The target was a putative Se/S carrier protein-like domain-containing protein from Tissierellia, and the sequence used may be a single domain of it. The binder was a 119-residue nanobody.

Target sequence: MENFYCVVTFHVTQHALIFEKFMNNKGIPVKLMPVPRQVSSSCGTAAKVPCELEYNIKKWCIDENIPIDDFHKVENKKGNNWFSKYINK

Starting nanobody: QVQLQESGGGLVQAGGSLRLSCAASGSTSSIGFVGWYRQAPGKLRELVAAIFIKSGTEYADSVKGRFTISRDNAKNTVYLQMNSLKAEDTAVYYCNAIASEYGDFAAYWGQGTQVTVSS

Here is the predicted structure of the unmutated complex.
Amino acid sequence: MENFYCVVTFHVTQHALIFEKFMNNKGIPVKLMPVPRQVSSSCGTAAKVPCELEYNIKKWCIDENIPIDDFHKVENKKGNNWFSKYINK
Amino acid sequence: QVQLQESGGGLVQAGGSLRLSCAASGSTSSIGFVGWYRQAPGKLRELVAAIFIKSGTEYADSVKGRFTISRDNAKNTVYLQMNSLKAEDTAVYYCNAIASEYGDFAAYWGQGTQVTVSS
């Protein structure tokens, strides 16, 4: 349906590790990755997260004082991902 | 590689009850989250009840005390017991599962089941 994935960005890499630990304690898988170029031209660490949990993630981060920068929906790029797209049809 | 099938929707009078089922099949052992979402006409889809396999259940404030999510691991099925239904609960209800998949994760959705609460 949607050609998006979701990432959380952080001001510093240590915050990404704190966030990852919090999400793992919930049993929710996340994947640390480089910040996508569509989000920032600067280097940094982001966490790929389930888009379905956007509301929960934002609320948990506020309520539990988990330091994040922002939540972004990122359009999937065509190109080197053709094989994954083809297999997932 | 998970397939989800919702059932149990229908028409019910206000104050009544329904029980929705979400049966999972396929590679279900890596599911870490199952949630019930609903979407009413003209509104955004919202999470109403969830099971986080490691941490327990959560509910939207609008359904607390009226809805109960539960699971039967032997049947790979998650239930949403909806009591004291109100017209505002009218929506299509969707089951969603999030599963870990070899260094990544995937989300799976059912087709949805209509719940209509008449006054």
């Amino acid at each position: 349906m949607e050609n998006f994935y979701c990432v959380v960005t952080f001001h510093v890499t240590q915050h990404a590790l704190i966030f990852e630990k919090f999400m793992n304690n919930k049993g929710i898988p996340v994947k640390l990755m480089p910040v996508p170029r569509q989000v920032s031209s600067s280097c940094g660490t982001a966490a790929k997260v389930p888009c379905e949990l956007e509301y929960n993630i934002k609320k948990w981060c506020i309520d539990e004082n988990i330091p994040i920068d922002d939540f972004h929906k990122v359009e999937n790029k065509k190109g080197n991902n053709w094989f994954s797209k083809y297999i997932n049809k | 590689q998970v397939q989800l099938q919702e059932s149990g929707g229908g028409l019910v009078q206000a104050g009544g009850s329904l029980r929705l089922s979400c049966a999972a099949s396929g590679s279900t052992s890596s599911i870490g989250f199952v949630g019930w979402y609903r979407q009413a006409p003209g509104k955004l889809r919202e999470l109403v009840a969830a099971i986080f396999i490691k941490s327990g259940t959560e509910y939207a404030d609008s359904v607390k005390g009226r809805f109960t999510i539960s699971r039967d691991n032997a049947k790979n099925t998650v239930y949403l017991q909806m009591n004291s239904l109100k017209a505002e609960d009218t929506a299509v209800y969707y089951c969603n599962a999030i599963a870990s998949e070899y260094g990544d994760f995937a989300a799976y959705w059912g087709q949805g089941t209509q719940v209509t609460v008449s006054s």

The site on the target comprised the stretches N24 to K31 and K48 to L53, together with M1 and the helical residues Y55, N56 and W60. Numbering is sequential along each chain, not by an antibody scheme. All structures were modeled, and every binding effect is a prediction rather than a measurement.

## Round 1: E101I + A107S

Our calculations indicated that E101I + A107S, both in CDR3, favored complex formation relative to the starting design. Binder A107 had only grazed target E52, whereas serine hydrogen-bonded to it, as did binder N96. Position 101 made no steady contact in either form. A hydroxyl suits a carboxylate partner, though this round could not separate the changes. The variant became the current lead.

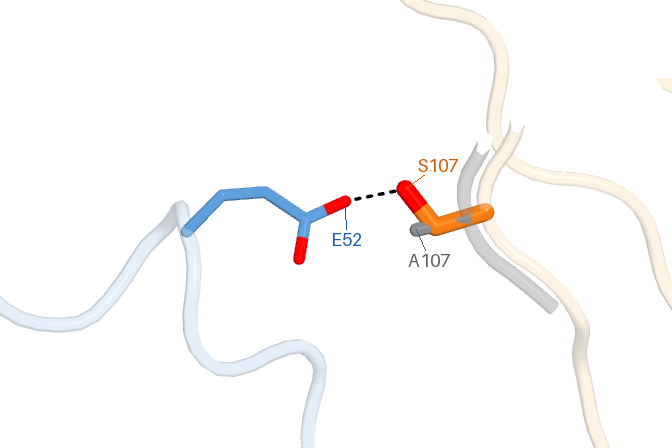
A107S beside target E52, with the old side chain gray, the new one orange and target residues blue. Dashes in these pictures mark polar contacts in a single prediction; the text counts only contacts that most of the models share.

## Round 2: F105L

F105L rendered the binder much less potent in the prediction. In CDR3, F105 had packed against target P29, V30, K48, V49 and P50. With leucine, no reliable binding pose emerged, suggesting that this patch needed the broad aromatic ring. The lead was kept.

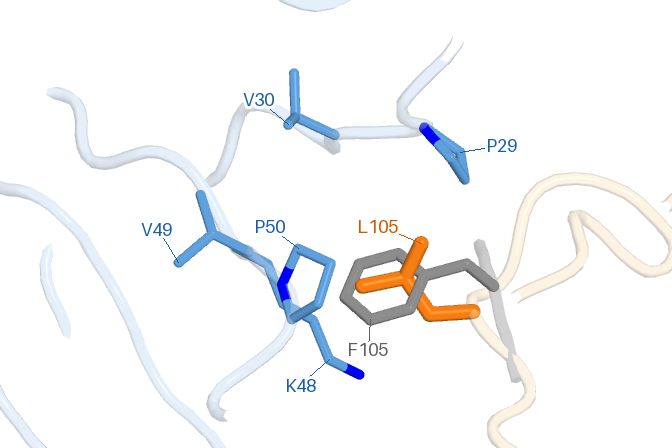
F105L with target P29, V30, K48, V49 and P50.

## Round 3: G32V + S100G

From what the model said, G32V + S100G likely diminished binding, and neither change was kept. In CDR1, valine brushed target G27 and P29, where glycine had brushed G27. In CDR3, position 100 stayed marginal to target P29. Binder F52 gained target L53, but binder N96 lost its bond to target E52, I98 left target P29 and F105 left target K48. Exchanging glycines may have shifted the loops.

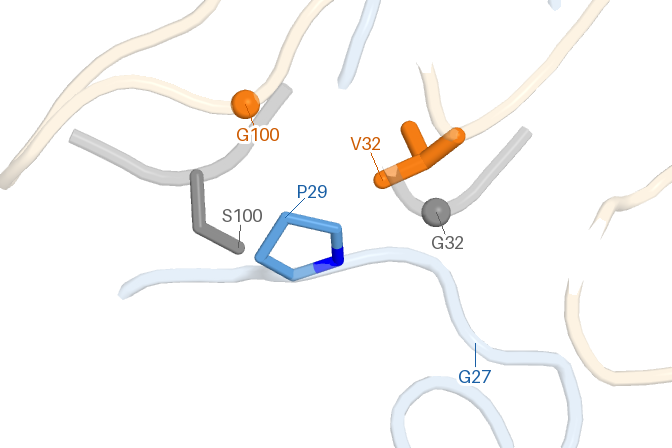
G32V + S100G near target G27 and P29.

## Round 4: F105N

Against the current lead, F105N was predicted to leave a much poorer binder, and it was dropped. Asparagine hydrogen-bonded to the backbone of target P29, but of the ring's packing it retained only target P50. Binder S55 and N96 also lost hydrogen bonds. A small polar group apparently could not replace broad nonpolar contact.

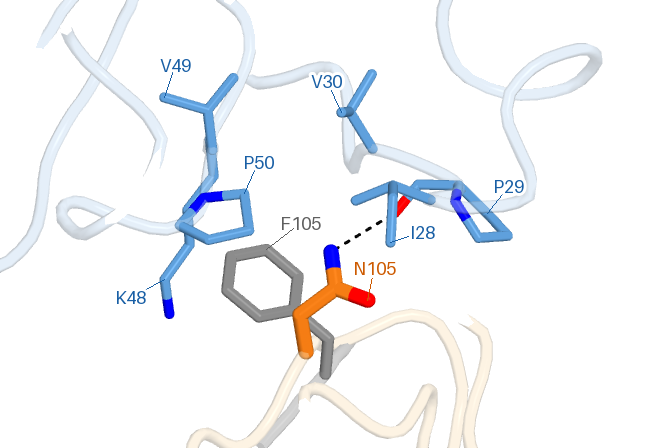
F105N with target I28, P29, V30 and K48 to P50.

## Round 5: N96S

According to the prediction, the N96S variant bound better than the current lead. The CDR3 asparagine had hydrogen-bonded to target E52, which the shorter serine scarcely reached, and binder Y37 lost its bond to that residue's backbone. These contacts did not explain the gain. N96S was carried forward.

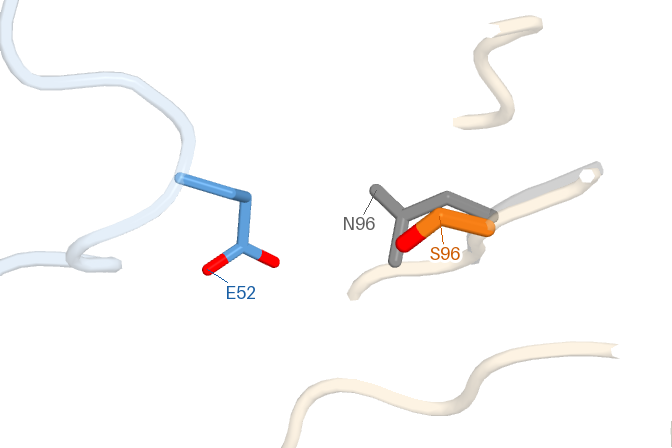
N96S beside target E52.

## Round 6: G32N + F105L

The computed outcome of G32N + F105L was a strongly destabilized complex. Binder N32 hydrogen-bonded to the backbone of target G27, which glycine had only skimmed. Leucine, however, covered just target P29 and P50, and binder D104 lost its salt bridge to target K48. Given round 2, F105L was the likelier cause. The lead stood.

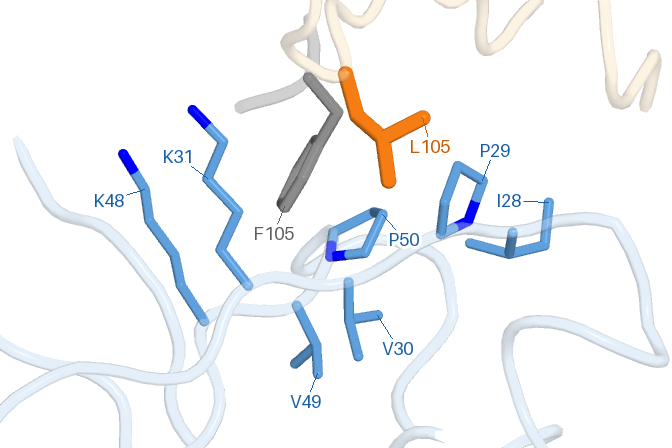
F105L with target I28 to K31 and K48 to P50.

## Round 7: T57I + F105L

Our calculations indicated that T57I + F105L strongly disfavored complex formation. Position 57 in CDR2 had no lasting target contact before or after. Leucine kept most of the ring's partners but missed target V30, and the salt bridge from binder D104 to target K48 broke again. New packing of binder K54 against target N25 and K26 did not compensate, and the pair was discarded.

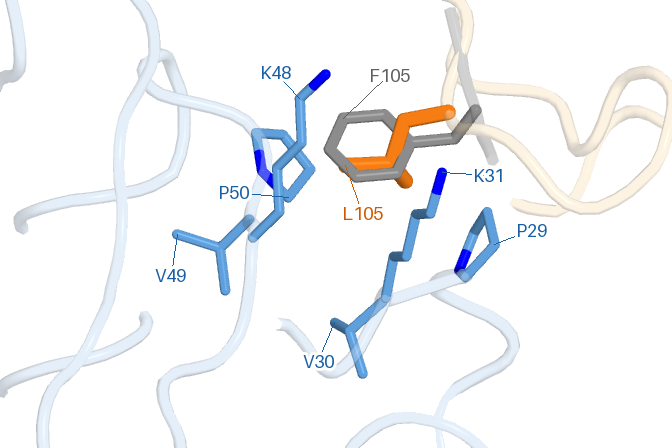
F105L with target P29 to K31 and K48 to P50.

## Round 8: G32H + S107R

G32H + S107R rendered the binder far less potent in the model, and the lead was unchanged. Binder G32 had lain at the edge of target G27, and S107 had hydrogen-bonded to target E52. The variant had no dependable pose. Arginine could in principle pair with glutamate, but either larger side chain may have crowded the interface.

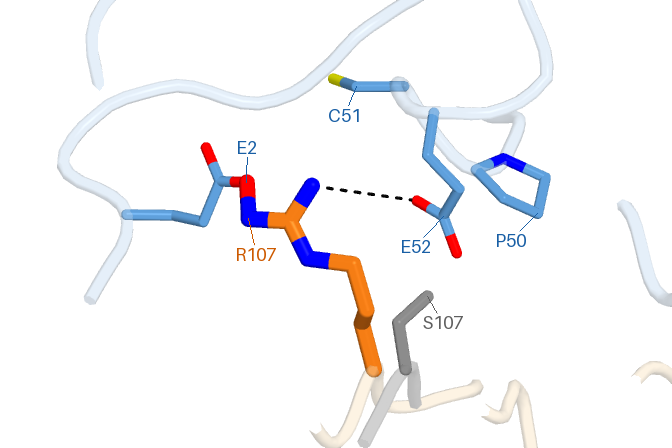
S107R near target E2, P50, C51 and E52.

## Round 9: F52Y + S55G

From what the model said, F52Y + S55G in CDR2 likely weakened binding. Binder F52 had packed against target K26, I28 and W60, while tyrosine kept only K26. Glycine lost the hydrogen bond from binder S55 to the backbone of target K26. The added ring hydroxyl may have suited the nonpolar surface poorly, but either change could have been responsible. Neither was kept.

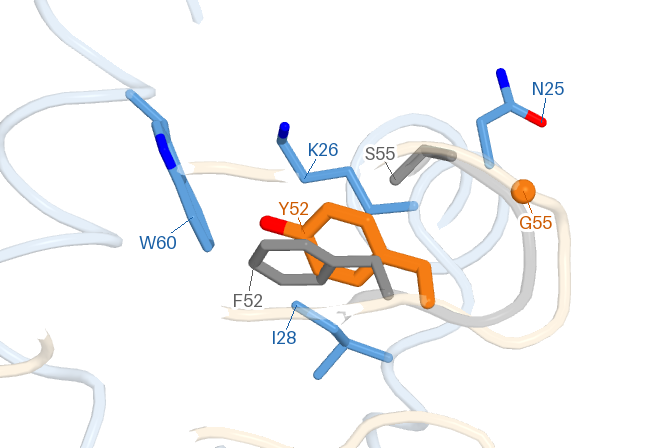
F52Y + S55G with target N25, K26, I28 and W60.

## Round 10: F105L

Against the current lead, which now carried N96S, F105L was again predicted to leave a much poorer binder. Leucine packed against target P29, V49 and P50 but gave up V30 and K48. Although binder S100 gained target P29, the smaller side chain seemed unable to fill the ring's place. F105 stayed.

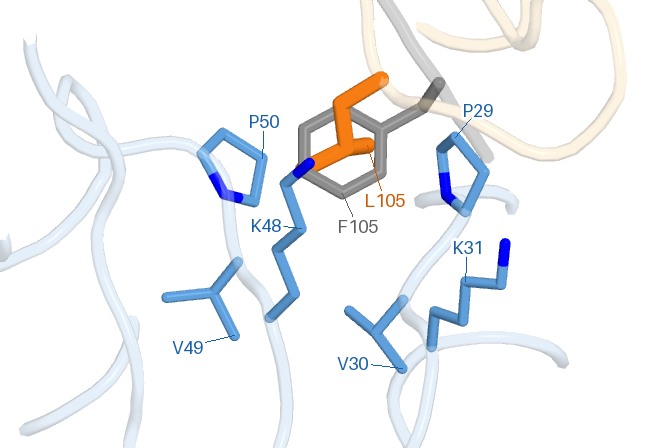
F105L with target P29 to K31 and K48 to P50.

## Round 11: F33R + S96D

According to the prediction, the F33R + S96D variant bound worse than the current lead and was set aside. In CDR1, arginine preserved the packing of F33 against target L53 and added target I28, though it brought a charge to nonpolar neighbors. Aspartate put a negative charge near target E52, which serine had only grazed. Repulsion there was a plausible contributor.

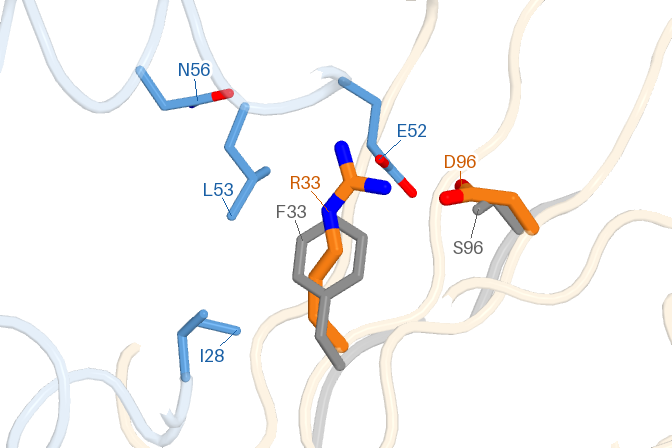
F33R + S96D with target I28, E52, L53 and N56.

## Round 12: G32N + F33A

The computed outcome of G32N + F33A was a more stable complex. Binder N32 packed against target P29, while A33 gave up the contact of F33 with target L53. Binder F52 took over that contact, framework L47 reached target Y55, and Y37 regained its bond to the backbone of target E52. Binder E58 lost its salt bridge to target K26. Removing the ring may have let the surfaces settle together, though neither change was tested alone. This became the current lead.

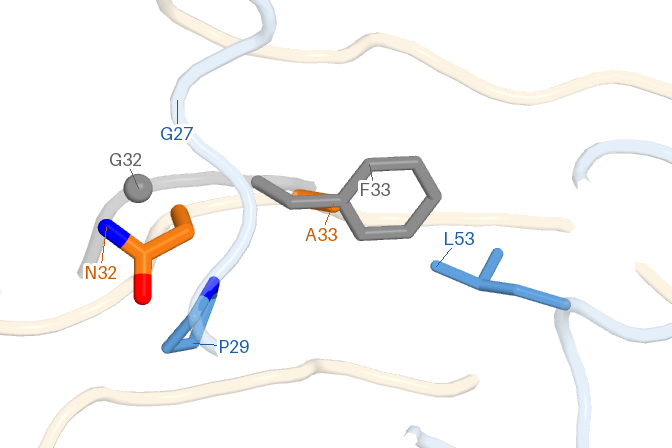
G32N + F33A with target G27, P29 and L53.

## Round 13: S107A

Our calculations indicated that S107A disfavored complex formation. Alanine packed against target E52 but could not hydrogen-bond to it. Binder S96, which bonded to that glutamate in the current lead, also let go, and binder D104 lost its salt bridge to target K31. A new bond from binder W109 to target E52 did not make up for this. The reversal supported a role for the hydroxyl in round 1, and S107 stayed.

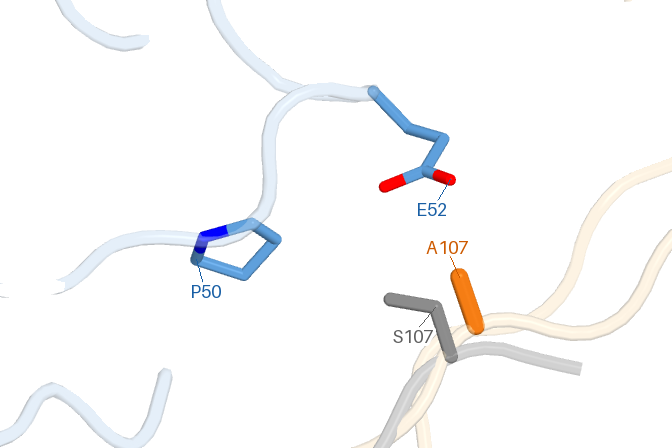
S107A with target P50 and E52.

## Round 14: E58F

E58F rendered the binder less potent in the prediction and was not adopted. The CDR2 glutamate had hydrogen-bonded to target N56 and W60 and packed against W60, whereas phenylalanine merely brushed N56. Contacts made by binder Y37, L47 and F52 also disappeared. This edge of the site seemed to need a hydrogen-bond acceptor more than another ring.

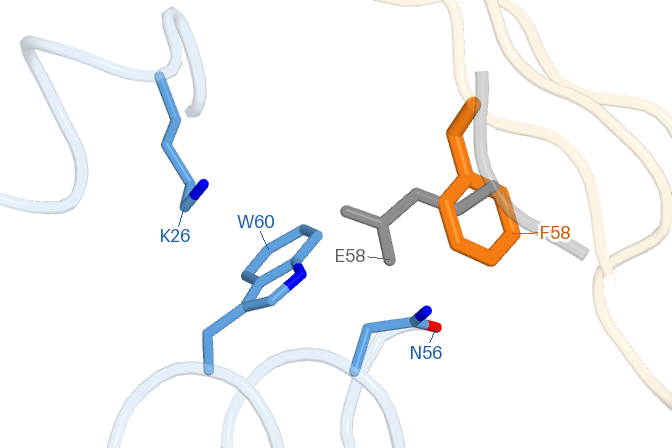
E58F with target K26, N56 and W60.

## Round 15: F105Y

From what the model said, F105Y likely diminished binding. Tyrosine kept most of the ring's packing and hydrogen-bonded to the backbone of target V49, but it lost target V30. Binder N32 and I98 both left target P29. The predicted penalty was milder than for leucine or asparagine, consistent with a preference for an aromatic ring with little room for a hydroxyl. F105 was retained.

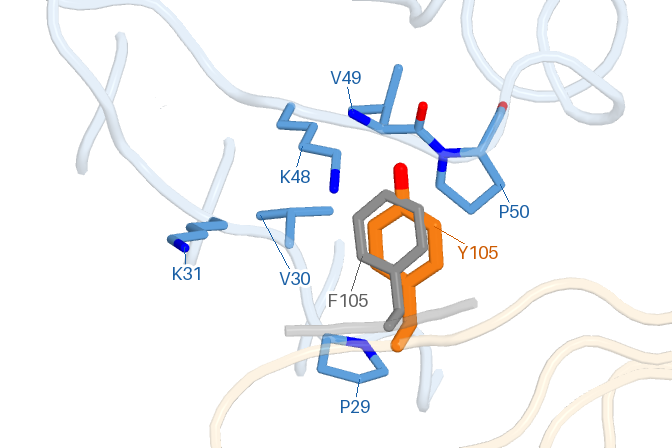
F105Y with target P29 to K31 and K48 to P50.

## Round 16: F105E

Against the current lead, F105E was predicted to leave a far poorer binder. The ring's packing across target P29, V30 and K48 to P50 gave way to no credible pose. Despite the nearby target lysines, burying a carboxylate on this mostly nonpolar patch was probably costly. The change was dropped.

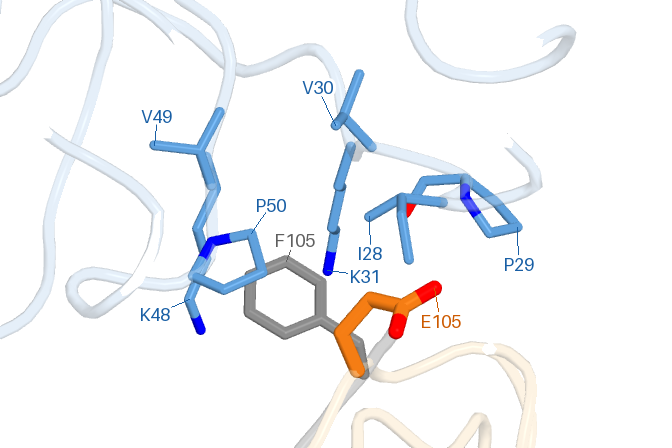
F105E with target I28 to K31 and K48 to P50.

## Round 17: D104W

According to the prediction, the D104W variant bound worse than the current lead. The CDR3 aspartate had formed salt bridges with target K31 and K48, while tryptophan only packed against them. Binder N32 and I98 lost target P29, and F105 lost target V30. Charge pairing appeared more useful here than bulk, and D104 stayed.

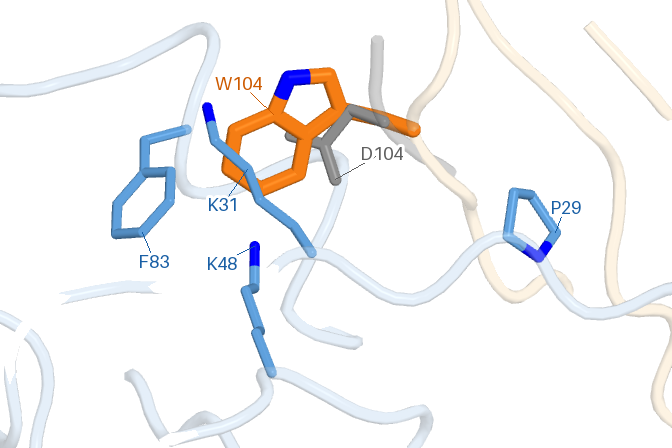
D104W with target P29, K31, K48 and F83.

## Round 18: I98K + S107H

The computed outcome of I98K + S107H was a severely destabilized complex, with no trustworthy pose. In CDR3, I98 had packed against target P29, P50, E52 and L53, and S107 had hydrogen-bonded to target E52. Lysine may have put a charge into a largely nonpolar seat, and histidine may have been too bulky. Their effects could not be separated, and the lead stood.

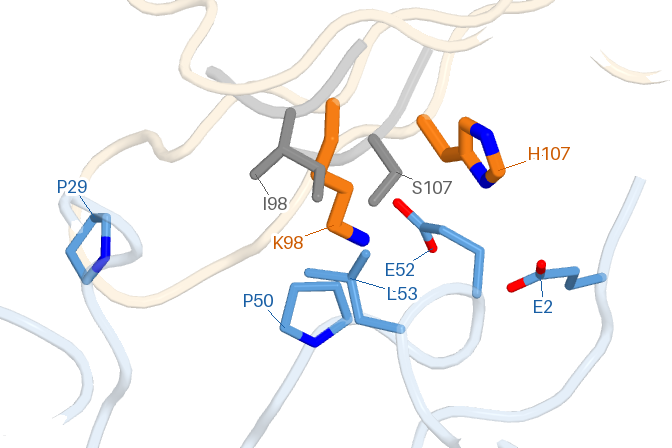
I98K + S107H with target E2, P29, P50, E52 and L53.

## Round 19: N32G + S107T

Our calculations indicated that N32G + S107T disfavored complex formation. Glycine lost the packing of binder N32 against target P29 and only skimmed target K26 to I28. Threonine kept the hydrogen bond to target E52 and added packing, but binder S96 lost its bond there and I98 left target P29. Either the missing asparagine or the extra methyl could have been responsible. Neither change was kept.

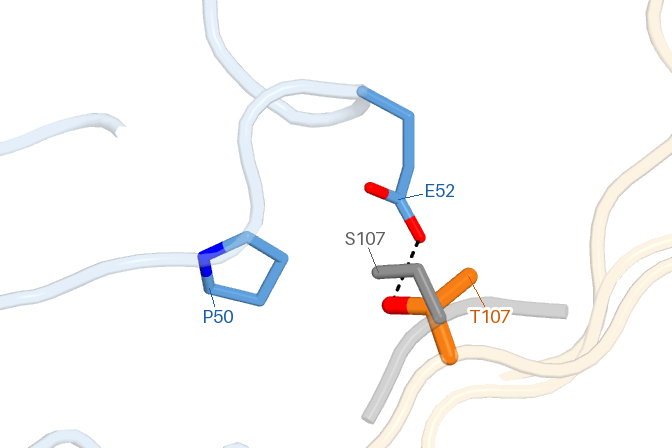
S107T with target P50 and E52.

## The resulting design

The best design overall came from round 12 and carried G32N + F33A + N96S + E101I + A107S. It was predicted to bind far better than the starting nanobody, with a confidently modeled interface.

Final sequence: QVQLQESGGGLVQAGGSLRLSCAASGSTSSINAVGWYRQAPGKLRELVAAIFIKSGTEYADSVKGRFTISRDNAKNTVYLQMNSLKAEDTAVYYCSAIASIYGDFASYWGQGTQVTVSS

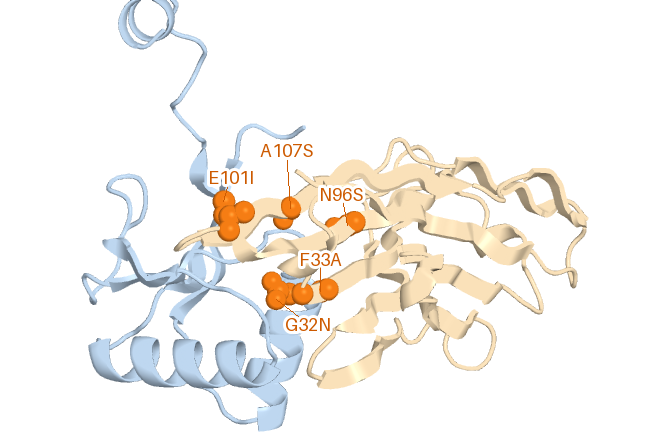
The final complex, with the target pale blue, the binder pale orange and side chains that differ from the start as orange spheres.

## What the target wanted

The predictions most clearly favored phenylalanine at binder position 105, spanning target P29, V30, K48, V49 and P50. Aliphatic, polar and acidic replacements were all heavily penalized, and even tyrosine fell short. Beside it, they favored an acidic residue at binder position 104 to pair with target K31 and K48.

Around target E52, the models favored small hydroxyl side chains at binder positions 96 and 107, supported by framework Y37 and W109. Binder I98 and F52 supplied nonpolar packing around target L53. Binder E58 provided an acceptor for target N56 and W60, while binder K54 and S55 bonded to the backbone of target N24 and K26. In CDR1, N32 with a small A33 was favored as a pair.

The predictions argued against trading the charged side chains of binder D104 or E58 for aromatic bulk. Less firmly, because the changes came in pairs, they also argued against an acid at binder position 96, a charge at 98 and large side chains at 107.